Client: The target is a eukaryotic defensin with this sequence: MQYSIVSRNLIFIIFTFFVSVHMTQAAYNVSFLIGECYGNFHSYVTDCNGSVLFDEGFRDCSRGNYLFQWYDAPSLYCVHAYPQIEPKTNRYIQYTNVNACLEIEGSELSYTITDLPDQIGHCWEP

The starting nanobody, numbered sequentially rather than by an antibody scheme, is: QVQLVESGGGLVQPGRSLRLSCAASGYDVSRGYSAWYRQAPGKQRELVASILFGDRTYYADSVKGRFTISRDNGKNTVYLQMNSLKPEDTAVYYCNVRFLKYWGQGTQVTVSS

Co-folded model of the target and the binder:
């Protein structure tokens, strides 16, 4: 007769404990700005081990101010870009426990991506 | 070859206005990032205002509501209108384009009684 009462209390304690142990993951912001840039570039984020975490797809970098902004990056991630005409020239920057503000400049034949300091002002504005 | 020429600095009393100009050559100011930075003696250079494609602007909290960044694409020139100047605004002001890549020589702004 007493087993059901004890079982409900034990199940409740176990459930409360699991909920309490769920840890929040750090979430980092990525802001990939466009400098003086021409052509179509694929941009995306990986876990630095081949798994794609976010994929913007191709965008014409001669238009707009951002390739993308993304707000759910984990503690370790790699931000990638490559041009449509030469995917082998894929470039990336690795980030650990930080937000990323970076830019792309150039053309599909010769381009760079560069980490930017927070002092440029547009990293975190929509 | 990118060249930036700043002008419009000077000595003014508190509460007055100045307009800084940055004439660019070798870079089309309508195409991307232009900014004004300043450096006071003994301090690090800091962003004052910036402007992106489509006239998207940013201002440091210390200048919001007093300073306005703008550009004239026909003259290939970037401006900083500085109103209600304070002694704390005393600094060398630098024009920057292409995300910290190209800099002018700077123009001195001194706000003093």
């Amino acid at each position: 007769m007493q087993y059901s009462i004890v079982s409900r209390n034990l199940i409740f304690i176990i459930f409360t404990f699991f909920v309490s142990v769920h840890m929040t993951q750090a979430a980092y912001n990525v802001s990939f700005l466009i400098g003086e840039c021409y052509g179509n570039f694929h941009s995306y984020v990986t876990d630095c081990n081949g798994s794609v975490l976010f994929d913007e797809g191709f965008r014409d970098c001669s238009r707009g101010n951002y390739l993308f902004q993304w707000y759910d990056a984990p503690s370790l991630y790699c931000v990638h870009a490559y041009p449509q005409i030469e995917p082998k020239t894929n470039r990336y920057i690795q980030y650990t426990n930080v937000n990323a503000c970076l830019e792309i400049e150039g053309s599909e034949l010769s381009y760079t991506i560069t980490d930017l300091p927070d002092q440029i002002g547009h990293c975190w504005e929509p | 070859q990118v060249q930036l020429v700043e002008s419009g600095g000077g000595l003014v009393q508190p509460g007055r206005s100045l307009r800084l100009s940055c004439a660019a050559s070798g870079y089309d100011v309508s195409r991307g990032y232009s900014a004004w930075y300043r450096q006071a003696p003994g301090k690090q250079r800091e962003l004052v205002a910036s402007i992106l494609f489509g006239d998207r602007t940013y201002y440091a909290d210390s200048v919001k509501g007093r300073f306005t960044i703008s550009r004239d694409n026909g003259k290939n020139t970037v401006y900083l209108q500085m109103n209600s100047l304070k002694p704390e605004d005393t600094a060398v002001y630098y024009c920057n384009v292409r995300f910290l890549k190209y800099w002018g020589q700077g123009t001195q702004v001194t706000v003093s009684s």

Consultant: All the structures and outcomes here are computer predictions, not measurements.

Client: What does R31S, in the binder's CDR1, do?

Consultant: Predicted affinity decreases sharply. Binder Arg31 lies against target Tyr38, and with serine the complex cannot be modelled reliably. Serine is probably too short to reach that ring.

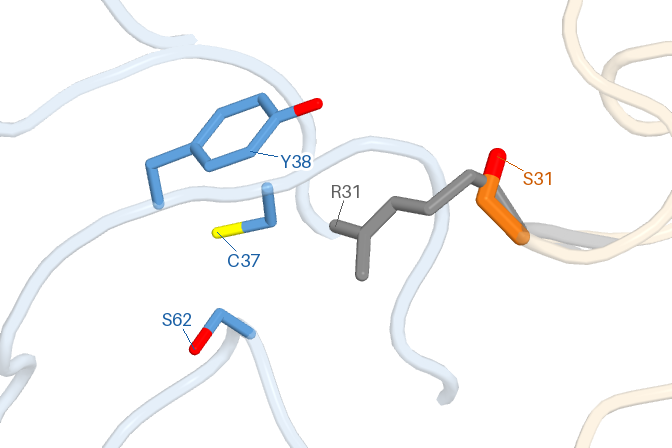
R31S overlaid on the earlier pose near target Cys37, Tyr38 and Ser62, with the old side chain gray, the new one orange and target residues blue. Dashes in these pictures mark polar contacts in a single prediction; the text counts only contacts that most of the models share.

Client: How about L52P in CDR2 with L100F in CDR3?

Consultant: That variant scores far below the start. Binder Leu52 touches target Asn65 and His122, while binder Leu100 meets Pro117 and Ile120. No dependable arrangement emerges after the swaps. Proline may distort the backbone, or phenylalanine may crowd its site.

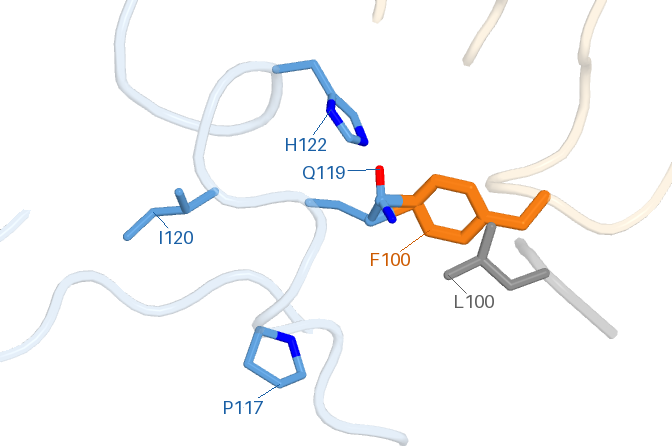
L100F beside target Pro117, Gln119, Ile120 and His122.

Client: And Y58I in CDR2 with F99I in CDR3?

Consultant: The pair is predicted to be very harmful. Binder Tyr58 rests on target Gly121 and Glu125, and binder Phe99 covers a largely nonpolar patch including Leu33, Ile34, Leu116 and Ile120. The variant's placement is uncertain, but losing either broad ring could reduce packing.

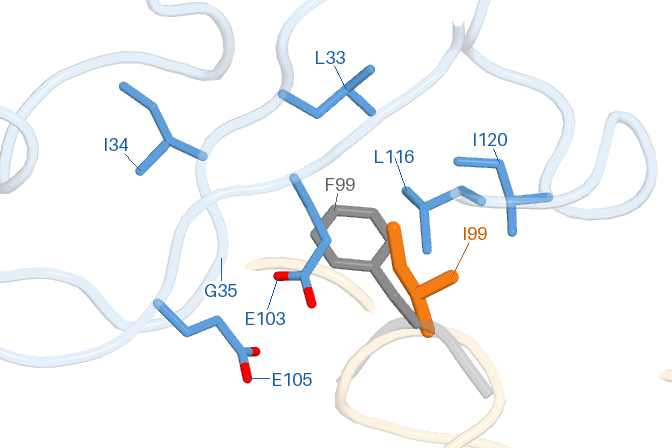
F99I overlaid on the earlier pose among target Leu33, Ile34, Leu116 and Ile120.

Client: What about I51L and L52Y, both in CDR2?

Consultant: They are computed to be strongly unfavorable. Binder Ile51 only grazes target His122, whereas Leu52 sits against it. Tyrosine may be too bulky, or Leu51 may shift the loop, though there is no trustworthy structure to check.

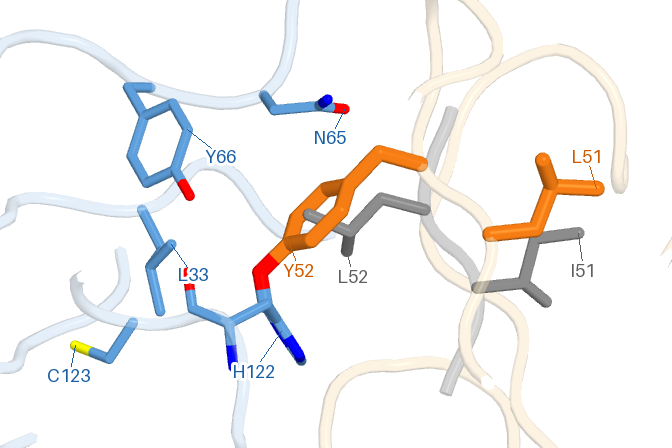
I51L and L52Y near target Asn65, Tyr66 and His122.

Client: Suppose Y33Q in CDR1 comes with F99R.

Consultant: Predicted affinity decreases greatly, and no clear binding mode remains. Binder Tyr33 hydrogen-bonds to the backbone of target Ile120 and contacts both Ile120 and His122. Glutamine lacks its ring, while Arg99 would bring charge to the nonpolar patch. Either could be responsible.

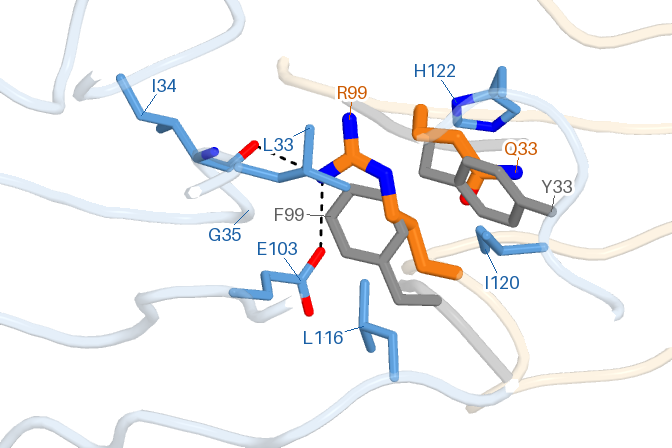
Y33Q and F99R near target Leu33, Leu116, Ile120 and His122.

Client: How does L100S fare alone?

Consultant: It scores below the start. Binder Leu100 covers target Pro117 and Ile120, but serine only brushes Ile120, and binder Phe99 also loses touch with target Ile34. This greasy surface seems to suit a larger, nonpolar side chain.

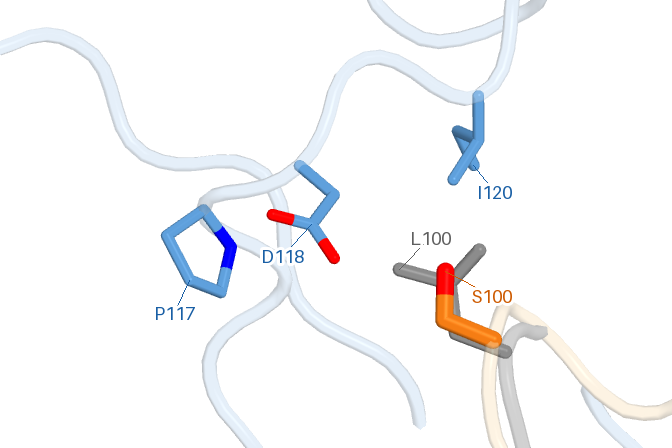
L100S beside target Pro117, Asp118 and Ile120.

Client: What happens with L52I and Y58H?

Consultant: Predicted affinity increases, so both swaps carry forward into the best design so far. Binder Ile52 keeps leucine's contacts with target Asn65 and His122. Binder His58 still meets target Gly121 and Glu125, and adds contact with His122 and a hydrogen bond to Glu125. Those additions may help, but so may isoleucine's shape, and the credit cannot be divided.

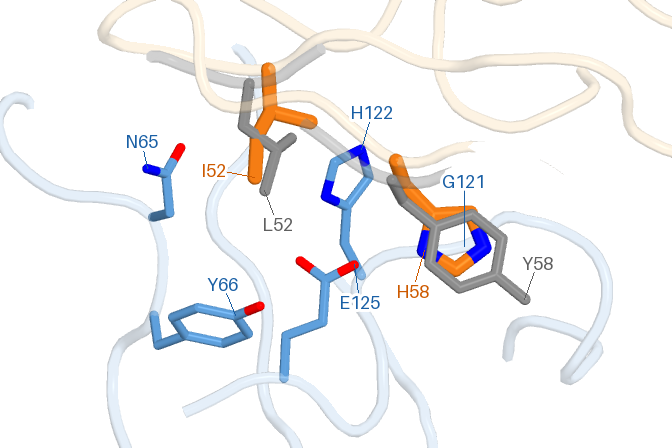
L52I and Y58H with target Asn65, Gly121, His122 and Glu125.

Client: On that design, what do R31L and the CDR2 swap R56K do?

Consultant: They are predicted to be very harmful. Here binder Arg31 touches target Glu36 and hydrogen-bonds to Tyr38, while binder Arg56 forms a salt bridge with Glu125 and a hydrogen bond to the Pro126 backbone. The new contacts are unclear, but leucine's side chain cannot hydrogen-bond, and lysine keeps the charge with less reach and fewer donors.

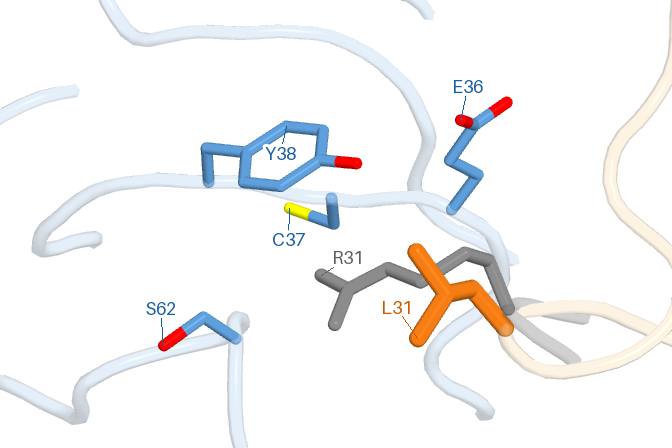
R31L overlaid on the earlier pose near target Glu36, Tyr38 and Ser62.

Client: And H58F?

Consultant: It scores below the best design so far. Phenylalanine retains target Gly121 and Glu125 but loses the His122 contact and the hydrogen bond to Glu125. That suggests a small polar ring fits better beside this acidic residue than a nonpolar one.

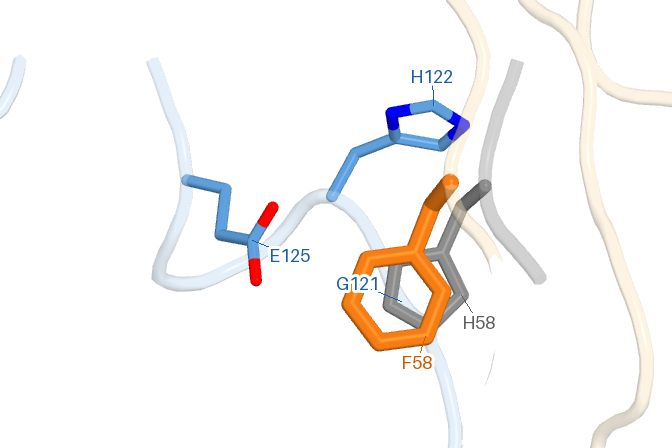
H58F beside target Gly121, His122 and Glu125.

Client: What does K101Y do in CDR3?

Consultant: This swap is computed to be highly unfavorable. Binder Lys101 makes salt bridges with target Glu103 and Glu105, and the tyrosine variant cannot be placed with confidence. The acidic pair apparently needs a positive partner here.

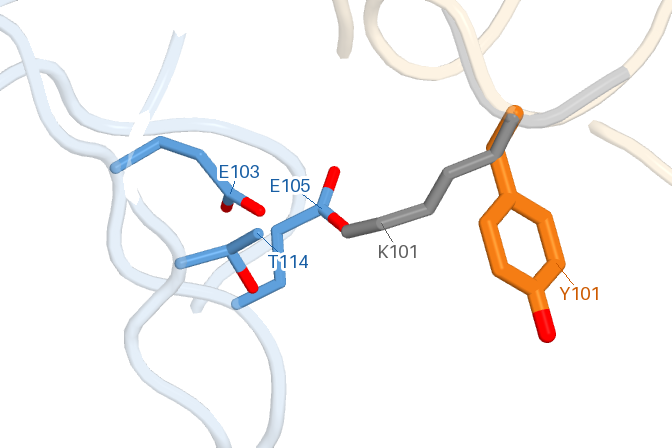
K101Y overlaid on the earlier pose near target Glu103, Glu105 and Thr114.

Client: What does R98G do in the same loop?

Consultant: It is predicted to be very helpful, and joins L52I and Y58H in the best design so far. Binder Arg98 has a salt bridge with target Glu105, which glycine hardly touches. However, binder Tyr27 now settles against target Glu36 and Glu105 and hydrogen-bonds to the latter. Removing the long side chain plausibly makes room for Tyr27, while Lys101 still supplies the charge. A salt bridge can therefore be worth giving up.

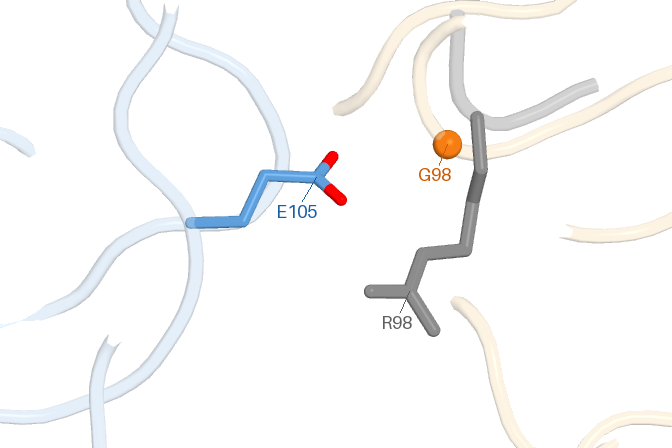
R98G beside target Glu105.

Client: How about F99W with K101M?

Consultant: Predicted affinity decreases steeply, leaving no reliable picture of the complex. Tryptophan may overfill the Phe99 site around target Leu33 and Leu116, and neutral methionine cannot replace lysine's salt bridges to Glu103 and Glu105.

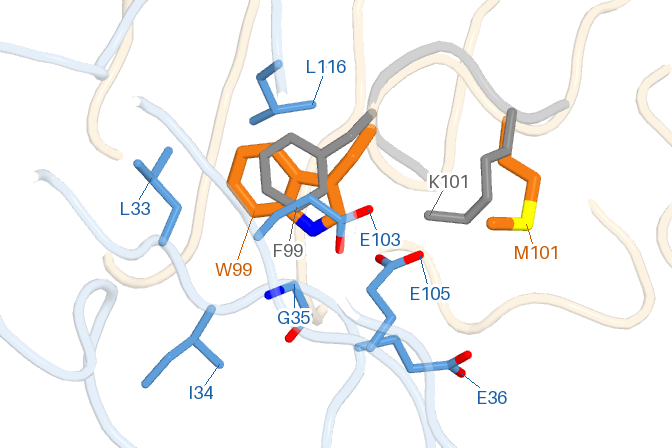
F99W and K101M overlaid on the earlier pose near target Leu33, Glu103, Glu105 and Leu116.

Client: And Y33L with H58K?

Consultant: This variant scores far below the best design so far. Binder Leu33 still touches target Ile120 and His122 but lacks tyrosine's hydrogen bond to the Ile120 backbone. Binder Leu47, in the framework, also loses Ile120, and Phe99 loses target Glu105. Meanwhile, binder Lys58 gains a salt bridge to target Glu125, and binder Arg31 and Phe53 pick up contacts. The losses seem to outweigh those gains, though neither swap is isolated.

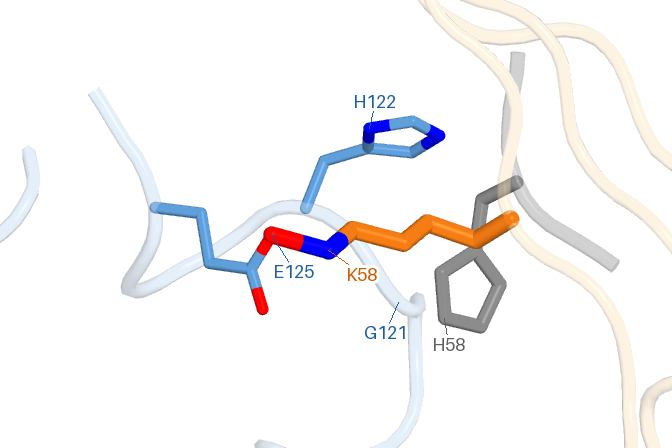
H58K beside target Gly121, His122 and Glu125.

Client: What about V29I in CDR1?

Consultant: It is predicted to be harmless, scoring about the same, and is not kept. Neither valine nor isoleucine makes steady contact with the target, which probably explains the indifference.

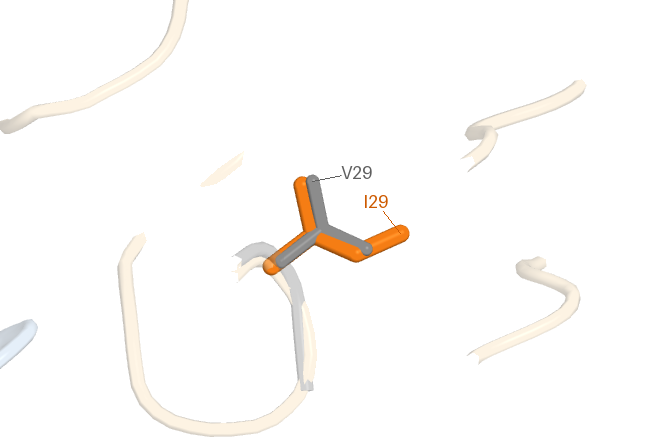
V29I, with no target residue close enough to be drawn.

Client: How does F99I fare by itself?

Consultant: It is computed to be strongly unfavorable. Isoleucine keeps target Leu33, Glu103, Leu116 and Ile120 but no longer reaches Ile34, Gly35 or Glu105. Binder Tyr27 also loses its hold on target Glu36 and Glu105. Being nonpolar appears insufficient, since the flat ring covers more of the patch and may support neighboring contacts.

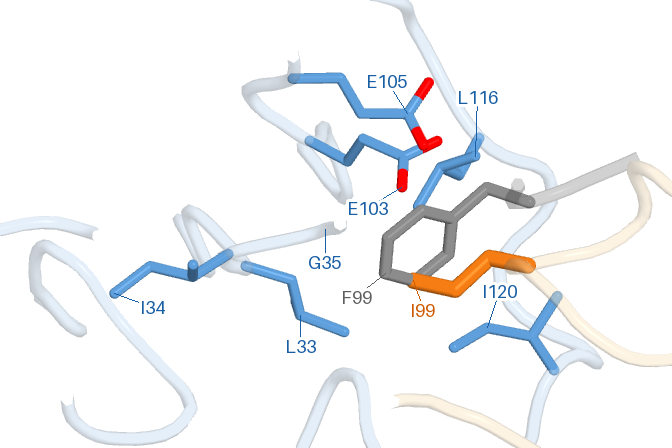
F99I among target Leu33, Ile34, Gly35, Glu103, Glu105, Leu116 and Ile120.

Client: Suppose Y27F in CDR1 is paired with L100W.

Consultant: Predicted affinity decreases markedly. Without the hydroxyl, binder Phe27 loses target Glu105, hydrogen bond included, and only skims Glu36. Binder Asp28 and Phe99 lose packing against Glu36 and Glu105, respectively. Trp100 retains leucine's contacts with target Pro117 and Ile120, so the missing hydroxyl is a plausible cause, but tryptophan's bulk could also shift the binder.

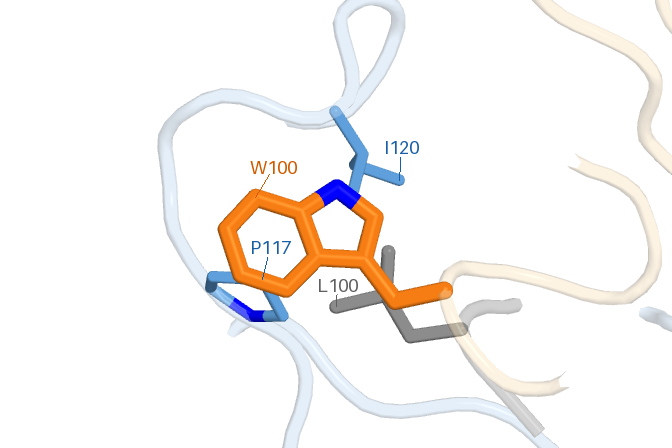
L100W beside target Pro117 and Ile120.

Client: What happens with I52R?

Consultant: It scores far below the best design so far, with no convincing bound arrangement. Binder Ile52 nestles against target Asn65 and His122, where a long, charged side chain probably cannot fit.

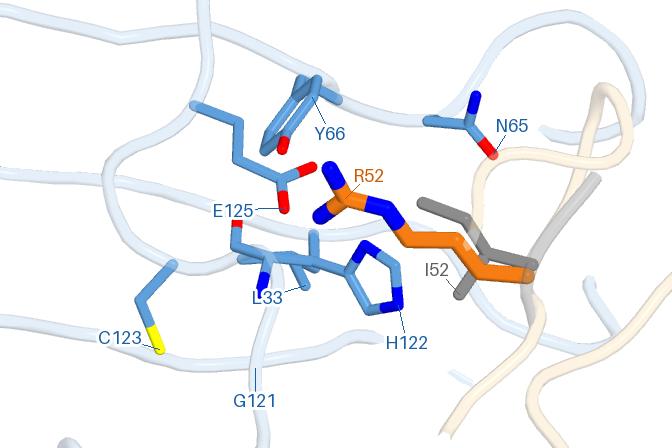
I52R overlaid on the earlier pose near target Asn65, Tyr66, His122 and Glu125.

Client: And G32Y in CDR1?

Consultant: That swap is predicted to be very harmful. Binder Gly32 makes only glancing contact with target Gly35 and Glu36, and the variant's position is uncertain, so contacts explain little. Tyrosine may clash, or the loop may need glycine's flexibility.

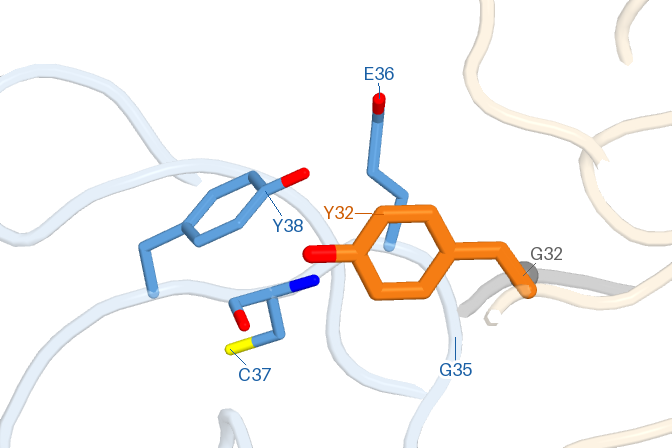
G32Y overlaid on the earlier pose near target Gly35, Glu36, Cys37 and Tyr38.

Client: What about G98H with F99Y?

Consultant: Together they are computed to be highly unfavorable, and the new contacts cannot be determined. Histidine could refill the space that binder Gly98 leaves near target Glu105, and tyrosine could bury a hydroxyl in Phe99's largely nonpolar site.

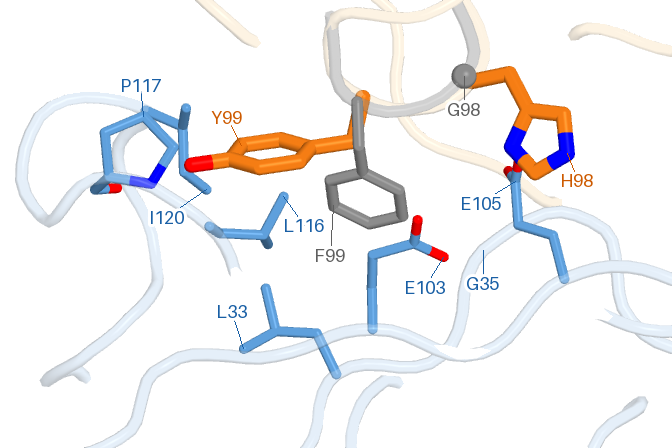
G98H and F99Y overlaid on the earlier pose near target Leu33, Glu105, Leu116 and Ile120.

Client: Which design comes out best overall?

Consultant: The one carrying L52I, Y58H and R98G, whose predicted affinity is far above the start's: QVQLVESGGGLVQPGRSLRLSCAASGYDVSRGYSAWYRQAPGKQRELVASIIFGDRTHYADSVKGRFTISRDNGKNTVYLQMNSLKPEDTAVYYCNVGFLKYWGQGTQVTVSS

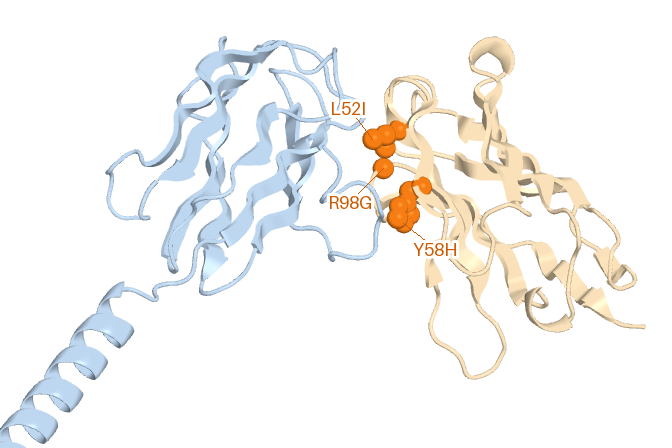
The whole final complex, with the target pale blue, the binder pale orange and the side chains that differ from the start as orange spheres.

Client: So what does this target want from a binder?

Consultant: In CDR3, the predictions favor phenylalanine at 99 on the patch around target Leu33, Leu116 and Ile120, leucine at 100 against Pro117 and Ile120, and a positive lysine at 101 facing Glu103 and Glu105. They prefer glycine to arginine at 98, apparently so that binder Tyr27 can reach Glu105.

In CDR1, they favor keeping Arg31 against target Tyr38, glycine at 32 and probably Tyr33 for its hydrogen bond to the Ile120 backbone. In CDR2, they favor a compact aliphatic residue at 52 against target Asn65 and His122, with Arg56 probably worth keeping for Glu125. Histidine is the favored ring at 58, although its hydrogen bond to Glu125 is absent from the final model, where it rests on Gly121 and His122.

The predictions argue against bulk at binder position 32, a long charged residue at 52, serine at 31 or 100, and losing either the ring at 99 or the charge at 101. Close fit appears to matter more than an extra salt bridge.